Q: The target is a (2Fe-2S)-binding protein from a Planctomycetota bacterium, or possibly one domain of it.

Target sequence: MPKVKTLVDGKTYDVAVGTKFLDLCQQQKAKHDFGCTVGSCGVCRLELVEGGANVDPITTDEKDTLALATDHTNARLGCQLVIRGDIAVRPVA

The starting design is an 86-residue minibinder: DPQYIRDLKRQERKDLNELKNLVKEVKGNKRLFRLALKRYRLMRRAFRDFFINQKKFGYSEARTLREFRFMRRFIKKFMRKIRRQQ

Folding the sequences together gives this model.
């Protein structure tokens, strides 16, 4: 089973392949901030410190939101992440 | 709703009106119009979801204010980008 590590508190969660990171946070209380849940505001922006290839690919719409939200070059939106393997995440500025 | 939430919802209405006015401002440029309109619709949903989520996740007043301020800066940054391309 994929393992998700939230680096803000060091906790690890086991999830099924295809689990949305948003659902993990809502259901198992994994620690992460969300504003919207539709990929439009950038509040949930994060870095995949490990496992960047273990999520569904970034879309053009997500790239557009991130370009406005942050200068971090490899950020993702937490609300758009679909988990396929082990990842470790932390929020970005 | 607590008073700070009512104040934030009032600010939301102002911010969305400014973005709606930007949509009107760029109506003569099809590309910019489509971008602004899409962002306006997305931000309407983003604020709605924000107020649901801050309750659902139990955000403190301080965290709610901080995340709301980020959403405001996001809108202002978008509006500046559109105006520069006009």
């Amino acid at each position: 089973m994929p393992k998700v590590k939230t680096l803000v508190d060091g906790k690890t969660y086991d999830v099924a392949v295809g689990t949305k990171f948003l659902d993990l946070c809502q259901q198992q209380k994994a620690k992460h901030d969300f504003g919207c849940t539709v990929g439009s505001c950038g509040v949930c922006r994060l870095e995949l410190v490990e496992g960047g290839a273990n999520v569904d690919p970034i879309t053009t719409d997500e790239k557009d939101t991130l370009a406005l939200a942050t200068d971090h070059t490899n950020a993702r939106l937490g609300c758009q992440l679909v988990i396929r393997g082990d990842i470790a995440v932390r929020p970005v500025a | 709703d607590p008073q700070y939430i009512r104040d934030l919802k009032r600010q939301e209405r102002k911010d969305l009106n400014e973005l709606k006015n930007l949509v009107k401002e760029v109506k003569g440029n099809k590309r910019l119009f489509r971008l602004a309109l899409k962002r306006y619709r997305l931000m309407r949903r983003a604020f709605r979801d924000f107020f649901i989520n801050q309750k659902k996740f139990g955000y403190s007043e301080a965290r709610t204010l901080r995340e709301f301020r980020f959403m405001r800066r996001f809108i202002k940054k978008f509006m500046r980008k559109i105006r520069r391309q006009q």

Where does it sit?

A: Its second and third helices lie against a cysteine- and glycine-rich target loop, from H32 to R45, and a helical stretch from D61 to A69. The site offers exposed backbone, nonpolar patches and acidic side chains. All structures and binding effects here are computer predictions, not laboratory measurements.

Q: The first candidate is K56Q/K81M. K56, on binder helix 2, grazes target Q26, and K81, on helix 3, rests against target L68. What happens?

A: Predicted affinity is about unchanged, so the starting design remains the running best. The candidate's placement is too uncertain to read new contacts.

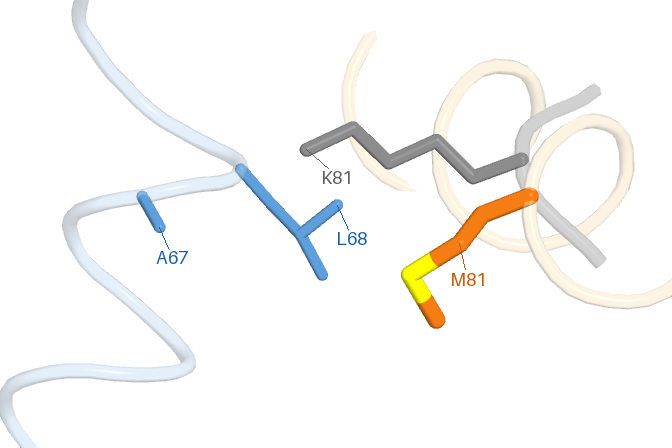
K81M near target A67 and L68, with the old side chain in gray, the new one in orange and target residues in blue. Here and below, any dashes link polar atoms that lie close in one sampled model; the discussion ignores those that don't recur across predictions.

Q: What about R45L, on helix 2, where the binder's arginine only brushes target V38?

A: This replacement is predicted to boost binding and becomes the running best. The leucine makes no consistent target contact, so the interface offers no clear explanation. Removing a charge from this very basic binder may matter.

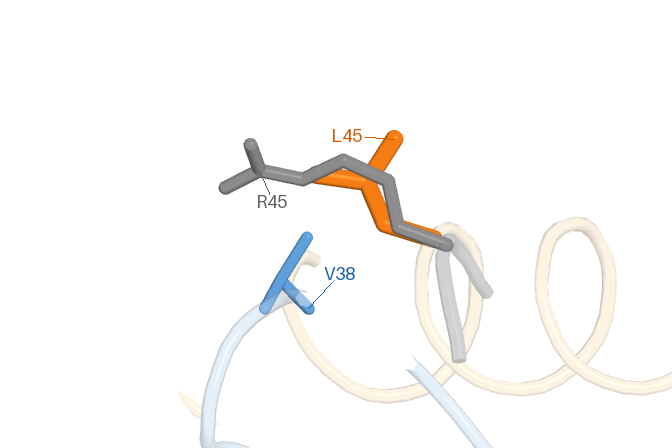
Binder replacement R45L beside target V38.

Q: Next is R39P/F57G, both on helix 2. R39 hydrogen-bonds to the backbone of target S40, and F57 lies against target C25, Q26 and F34.

A: Predicted affinity falls sharply, and the pair is dropped. No reliable pose emerges. Proline and glycine both tend to destabilize helices, and neither can do the old side chain's job, so either could be responsible.

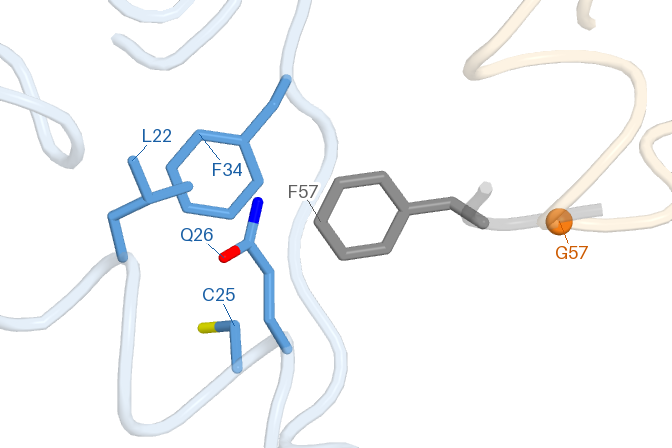
F57G with target L22, C25, Q26 and F34.

Q: On helix 3, F74 nestles among target C41, T65, L68 and A69. How does F74A fare?

A: It is a poorer predicted binder and is set aside. Its position on the target is uncertain, but alanine is probably too small to fill this largely nonpolar patch.

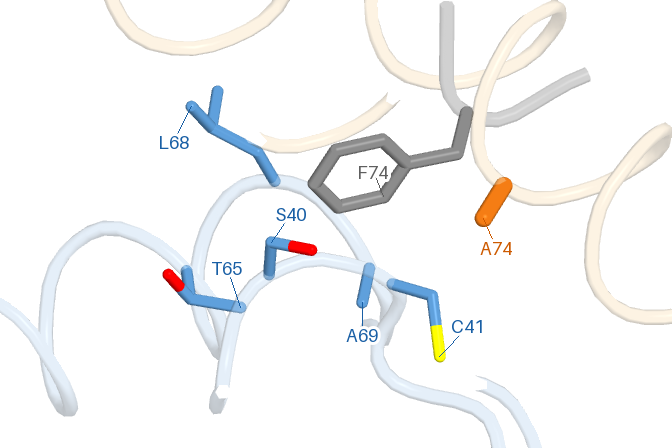
F74A amid target S40, C41, T65, L68 and A69.

Q: K38, on helix 2, forms a salt bridge with target D61. What does K38R do?

A: It is predicted to diminish binding, so lysine stays. There is no dependable pose to show why. Since the charge is preserved, arginine's bulkier, flatter tip may fit less well.

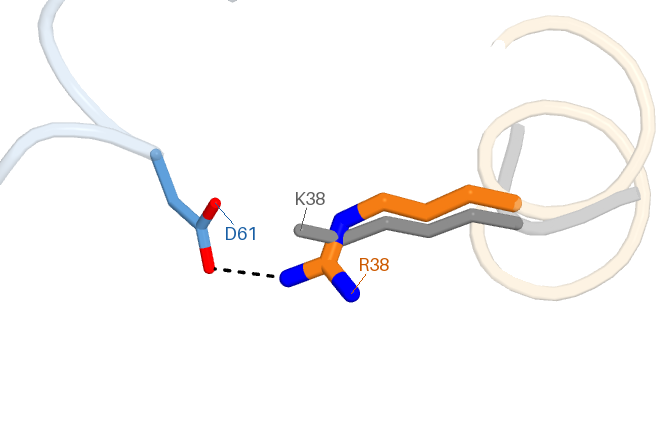
K38R and target D61.

Q: E67, on helix 3, touches target V43 and sits near the negatively charged target D33. And E67Q?

A: Predicted affinity rises greatly, making this the running best. Q67 lies against both D33 and V43, and binder M71 now reaches V43 too. Glutamine keeps glutamate's shape without its charge, so relief of repulsion from D33 is the likely reason.

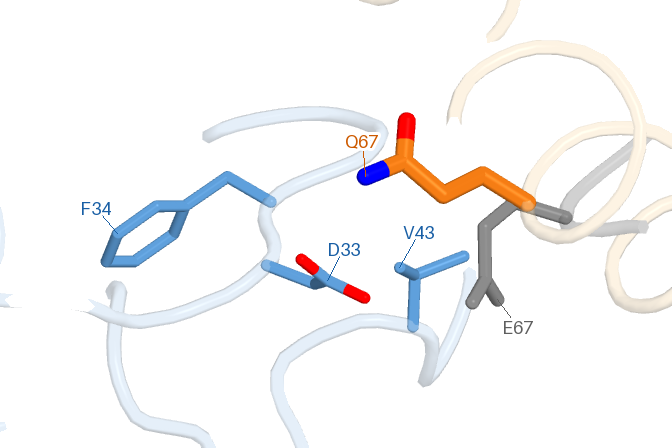
E67Q among target D33, F34 and V43.

Q: Now F57L/F78M. F57 currently covers target L22, C25, Q26 and F34, while F78, on helix 3, leans on target L68.

A: The candidate is predicted to bind far worse and is discarded. M78 still meets L68, but L57 reaches only Q26 and F34. Binder R39 and L42 also lose their hydrogen bonds to target S40. Leucine may cover too little of the ring's patch, though the methionine could share the blame.

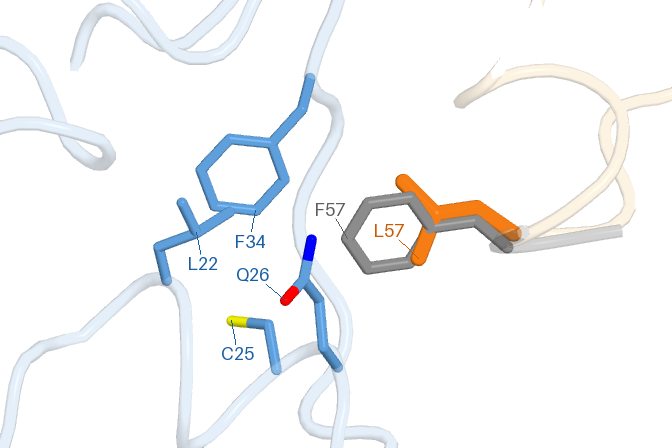
F57L facing target L22, C25, Q26 and F34.

Q: Q67W/F70M changes neighbors on helix 3. Q67 contacts target D33 and V43, and F70 spreads over target G42, V43, R45 and A69. The result?

A: A much poorer predicted binder, which is not kept. W67 touches target F34 instead, and M70 retains only V43. Lost coverage by the flat phenyl ring and crowding by tryptophan are both plausible causes.

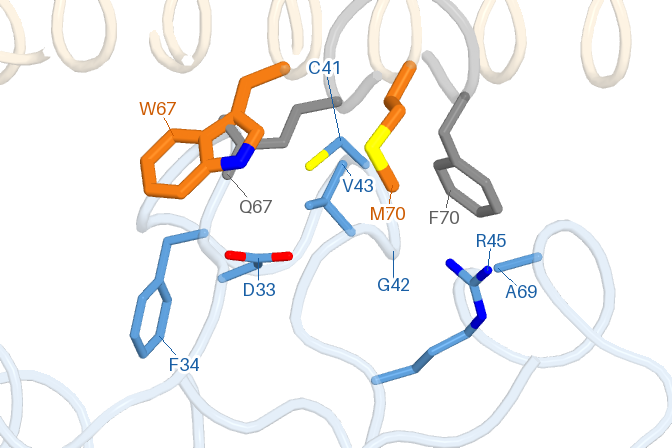
Q67W/F70M with target D33, F34, C41, G42, V43, R45 and A69.

Q: Y59, in the loop between the binder's contacting helices, hydrogen-bonds to the backbone of target H32 and F34. What follows from Y59L?

A: Predicted affinity falls, and tyrosine is retained. Leucine makes no lasting contact with the target. It has no hydroxyl, which probably leaves that exposed backbone without a partner.

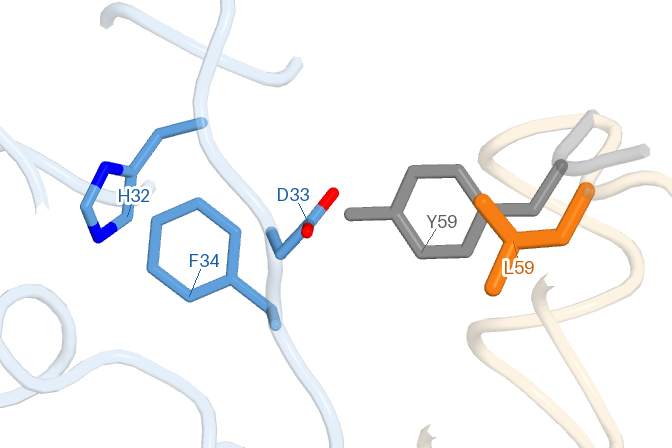
Y59L beside target H32, D33 and F34.

Q: Consider D49N/K81Y. D49, on helix 2, rests on target C36, and K81 is now only just in reach of target L68.

A: Together they are predicted to boost binding, and both enter the running best. N49 adds a hydrogen bond to the C36 backbone, binder N53 gains bonds to that backbone and target T37, and binder L45 settles on target V38. A few contacts elsewhere are lost, and Y81 makes no regular contact. Asparagine can donate hydrogen bonds where aspartate cannot, a plausible explanation, although neither replacement is tried alone.

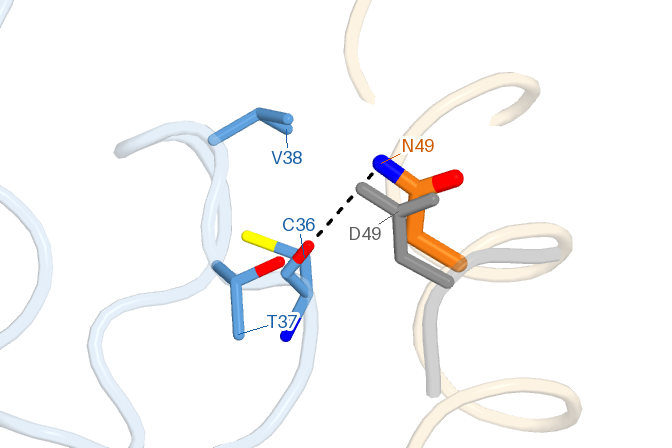
D49N next to target C36, T37 and V38.

Q: What about F74W/F78L? F74 still sits among target C41, T65, L68 and A69, with F78 on L68.

A: The pair is predicted to diminish binding severely and is rejected. Both positions keep their partners, and W74 even hydrogen-bonds to the T65 backbone. However, binder R39 and N53 lose bonds to the backbone of target S40 and C36. The larger ring may shift the binder off that loop, though F78L could also contribute.

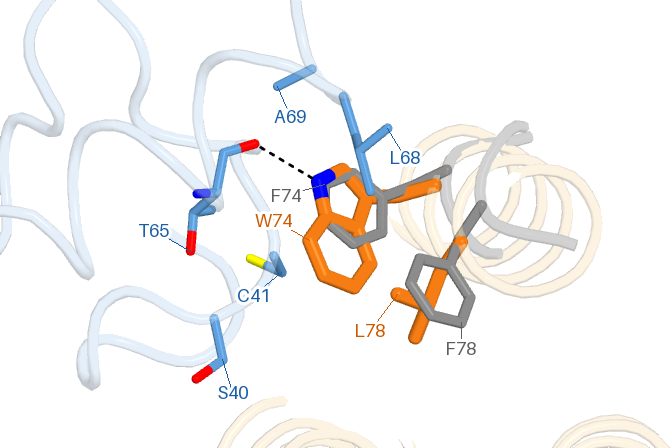
F74W/F78L against target S40, C41, T65, L68 and A69.

Q: Q67N/F74L shrinks Q67, which now touches target V43, and F74, in that same patch. How does it compare?

A: It is predicted to bind better and takes over as the running best. N67 keeps V43, and L74 keeps C41, L68 and A69 while letting go of T65. Binder Q54 and Y59 gain hydrogen bonds to the backbone of target F34 and H32, while binder K77 loses one to L68. Somewhat smaller side chains may let the binder seat better, but the credit cannot be divided.

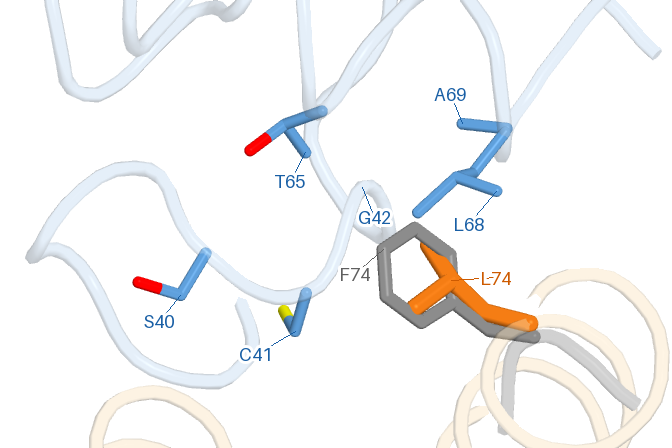
F74L with target S40, C41, G42, T65, L68 and A69.

Q: Then F57H/R63E. F57 lies on target L22, Q26 and F34, and R63, on helix 3, forms a salt bridge with target D33.

A: This is a poorer predicted binder, so neither replacement stays. H57 hydrogen-bonds to Q26 but no longer reaches L22, and E63 puts a negative charge beside D33. Repulsion would fit the lesson of E67Q, though reduced nonpolar contact may count too.

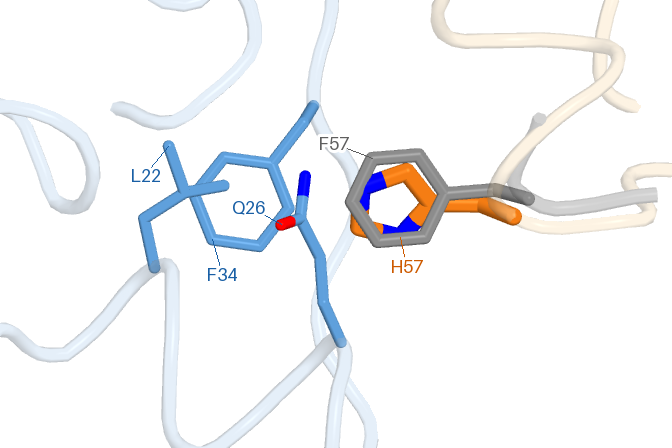
F57H near target L22, Q26 and F34.

Q: L42, on helix 2, now makes only glancing contact with target S40. What does L42K bring?

A: Predicted affinity holds about level, and leucine remains. K42 forms a salt bridge with target D61, while binder F57 slips off target L22. The bridge may add little because binder K38 already pairs with D61.

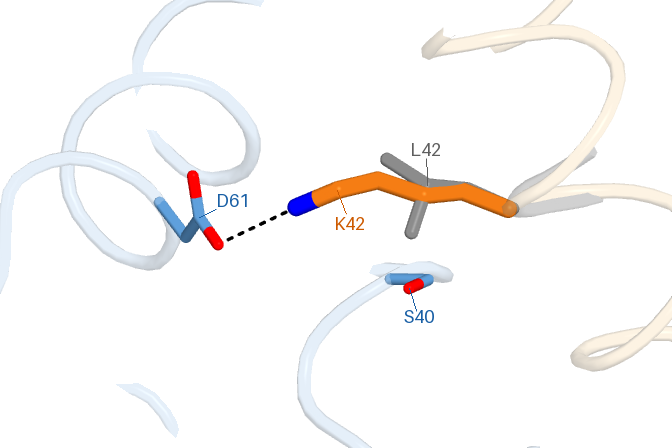
L42K with target S40 and D61.

Q: Binder L45 sits against target V38. How does L45I do?

A: It is predicted to bind about as well, leaving the running best in place. Isoleucine scarcely reaches V38, which suggests that this contact is worth little.

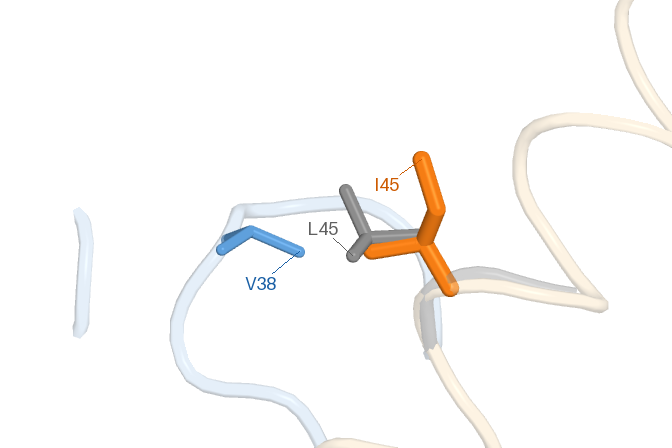
L45I alongside target V38.

Q: And L45M, replacing the same leucine on target V38?

A: Predicted binding again shows no real change, so leucine stays. Methionine holds no stable target contact. The earlier predicted gain from R45L therefore seems to owe more to removing arginine than to any particular fit.

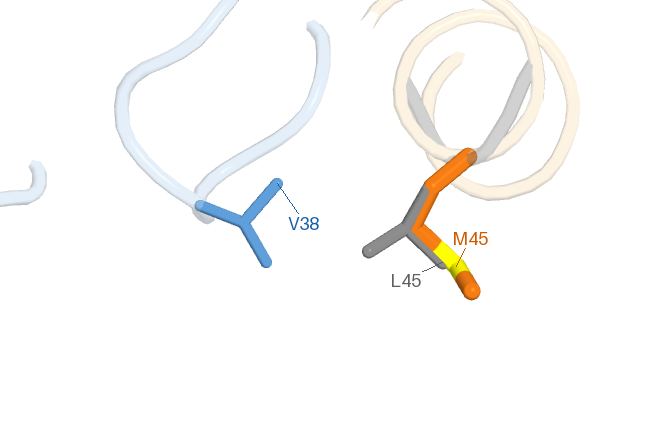
L45M and target V38.

Q: Take N53H/L74K. N53, on helix 2, hydrogen-bonds to target T37 and the backbone of G35 and C36. L74 contacts target C41, L68 and A69.

A: Predicted affinity falls steeply, and the running best stands. H53 merely rests on T37, and binder N49 also loses its bond to C36. K74 hydrogen-bonds to the A69 backbone but leaves C41. Both the broken polar network and a charge in a nonpolar patch probably cost something.

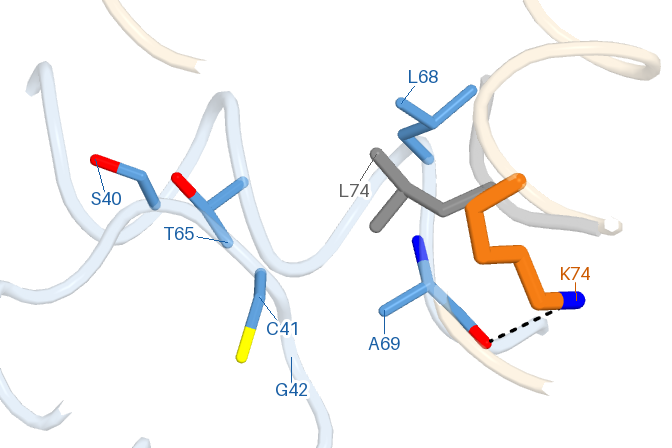
L74K among target S40, C41, G42, T65, L68 and A69.

Q: Which design is best overall?

A: The one carrying R45L/D49N/E67N/F74L/K81Y, a far better predicted binder than the start, with a confidently modelled interface.

Its sequence: DPQYIRDLKRQERKDLNELKNLVKEVKGNKRLFRLALKRYRLMRLAFRNFFINQKKFGYSEARTLRNFRFMRRLIKKFMRYIRRQQ

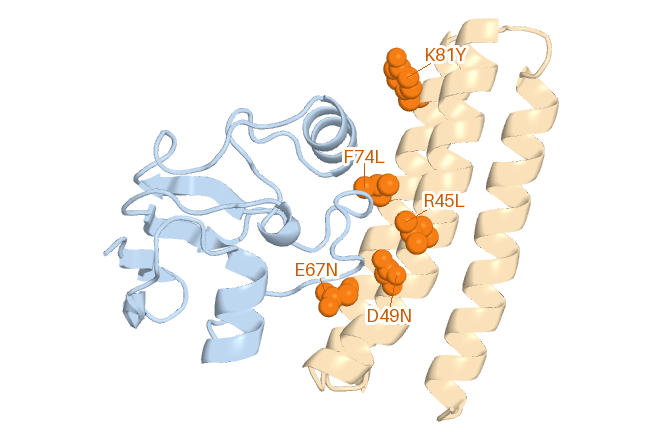
The whole final complex, with the target in pale blue, the binder in pale orange and side chains that differ from the start as orange spheres.

Q: What does this target want from a binder?

A: The predictions favor polar partners for the target's exposed loop backbone: binder N49 and N53 at G35 to T37, Q54 and Y59 at H32 and F34, and R39 at S40. Target acids are met by positive side chains, with binder K38 at D61, R63 and R66 at D33, and K77 at D71. Binder position 67, between target D33 and V43, does best with a neutral amide.

For nonpolar contact, they favor phenylalanine at binder positions 57, 70 and 78, and a medium-sized hydrophobic residue at 74 against target C41, L68 and A69, though much of that evidence comes from paired replacements. At binder position 45, leucine, isoleucine and methionine serve about equally.

They disfavor negative charge near target D33, arginine at binder positions 38 and 45, and loss of the tyrosine at 59. Helix-breaking residues, and a tiny, oversized or charged side chain at 74, also look best avoided. An extra hydrogen bond or salt bridge does not by itself raise predicted affinity, particularly when bonds to the target's loop are lost along the way.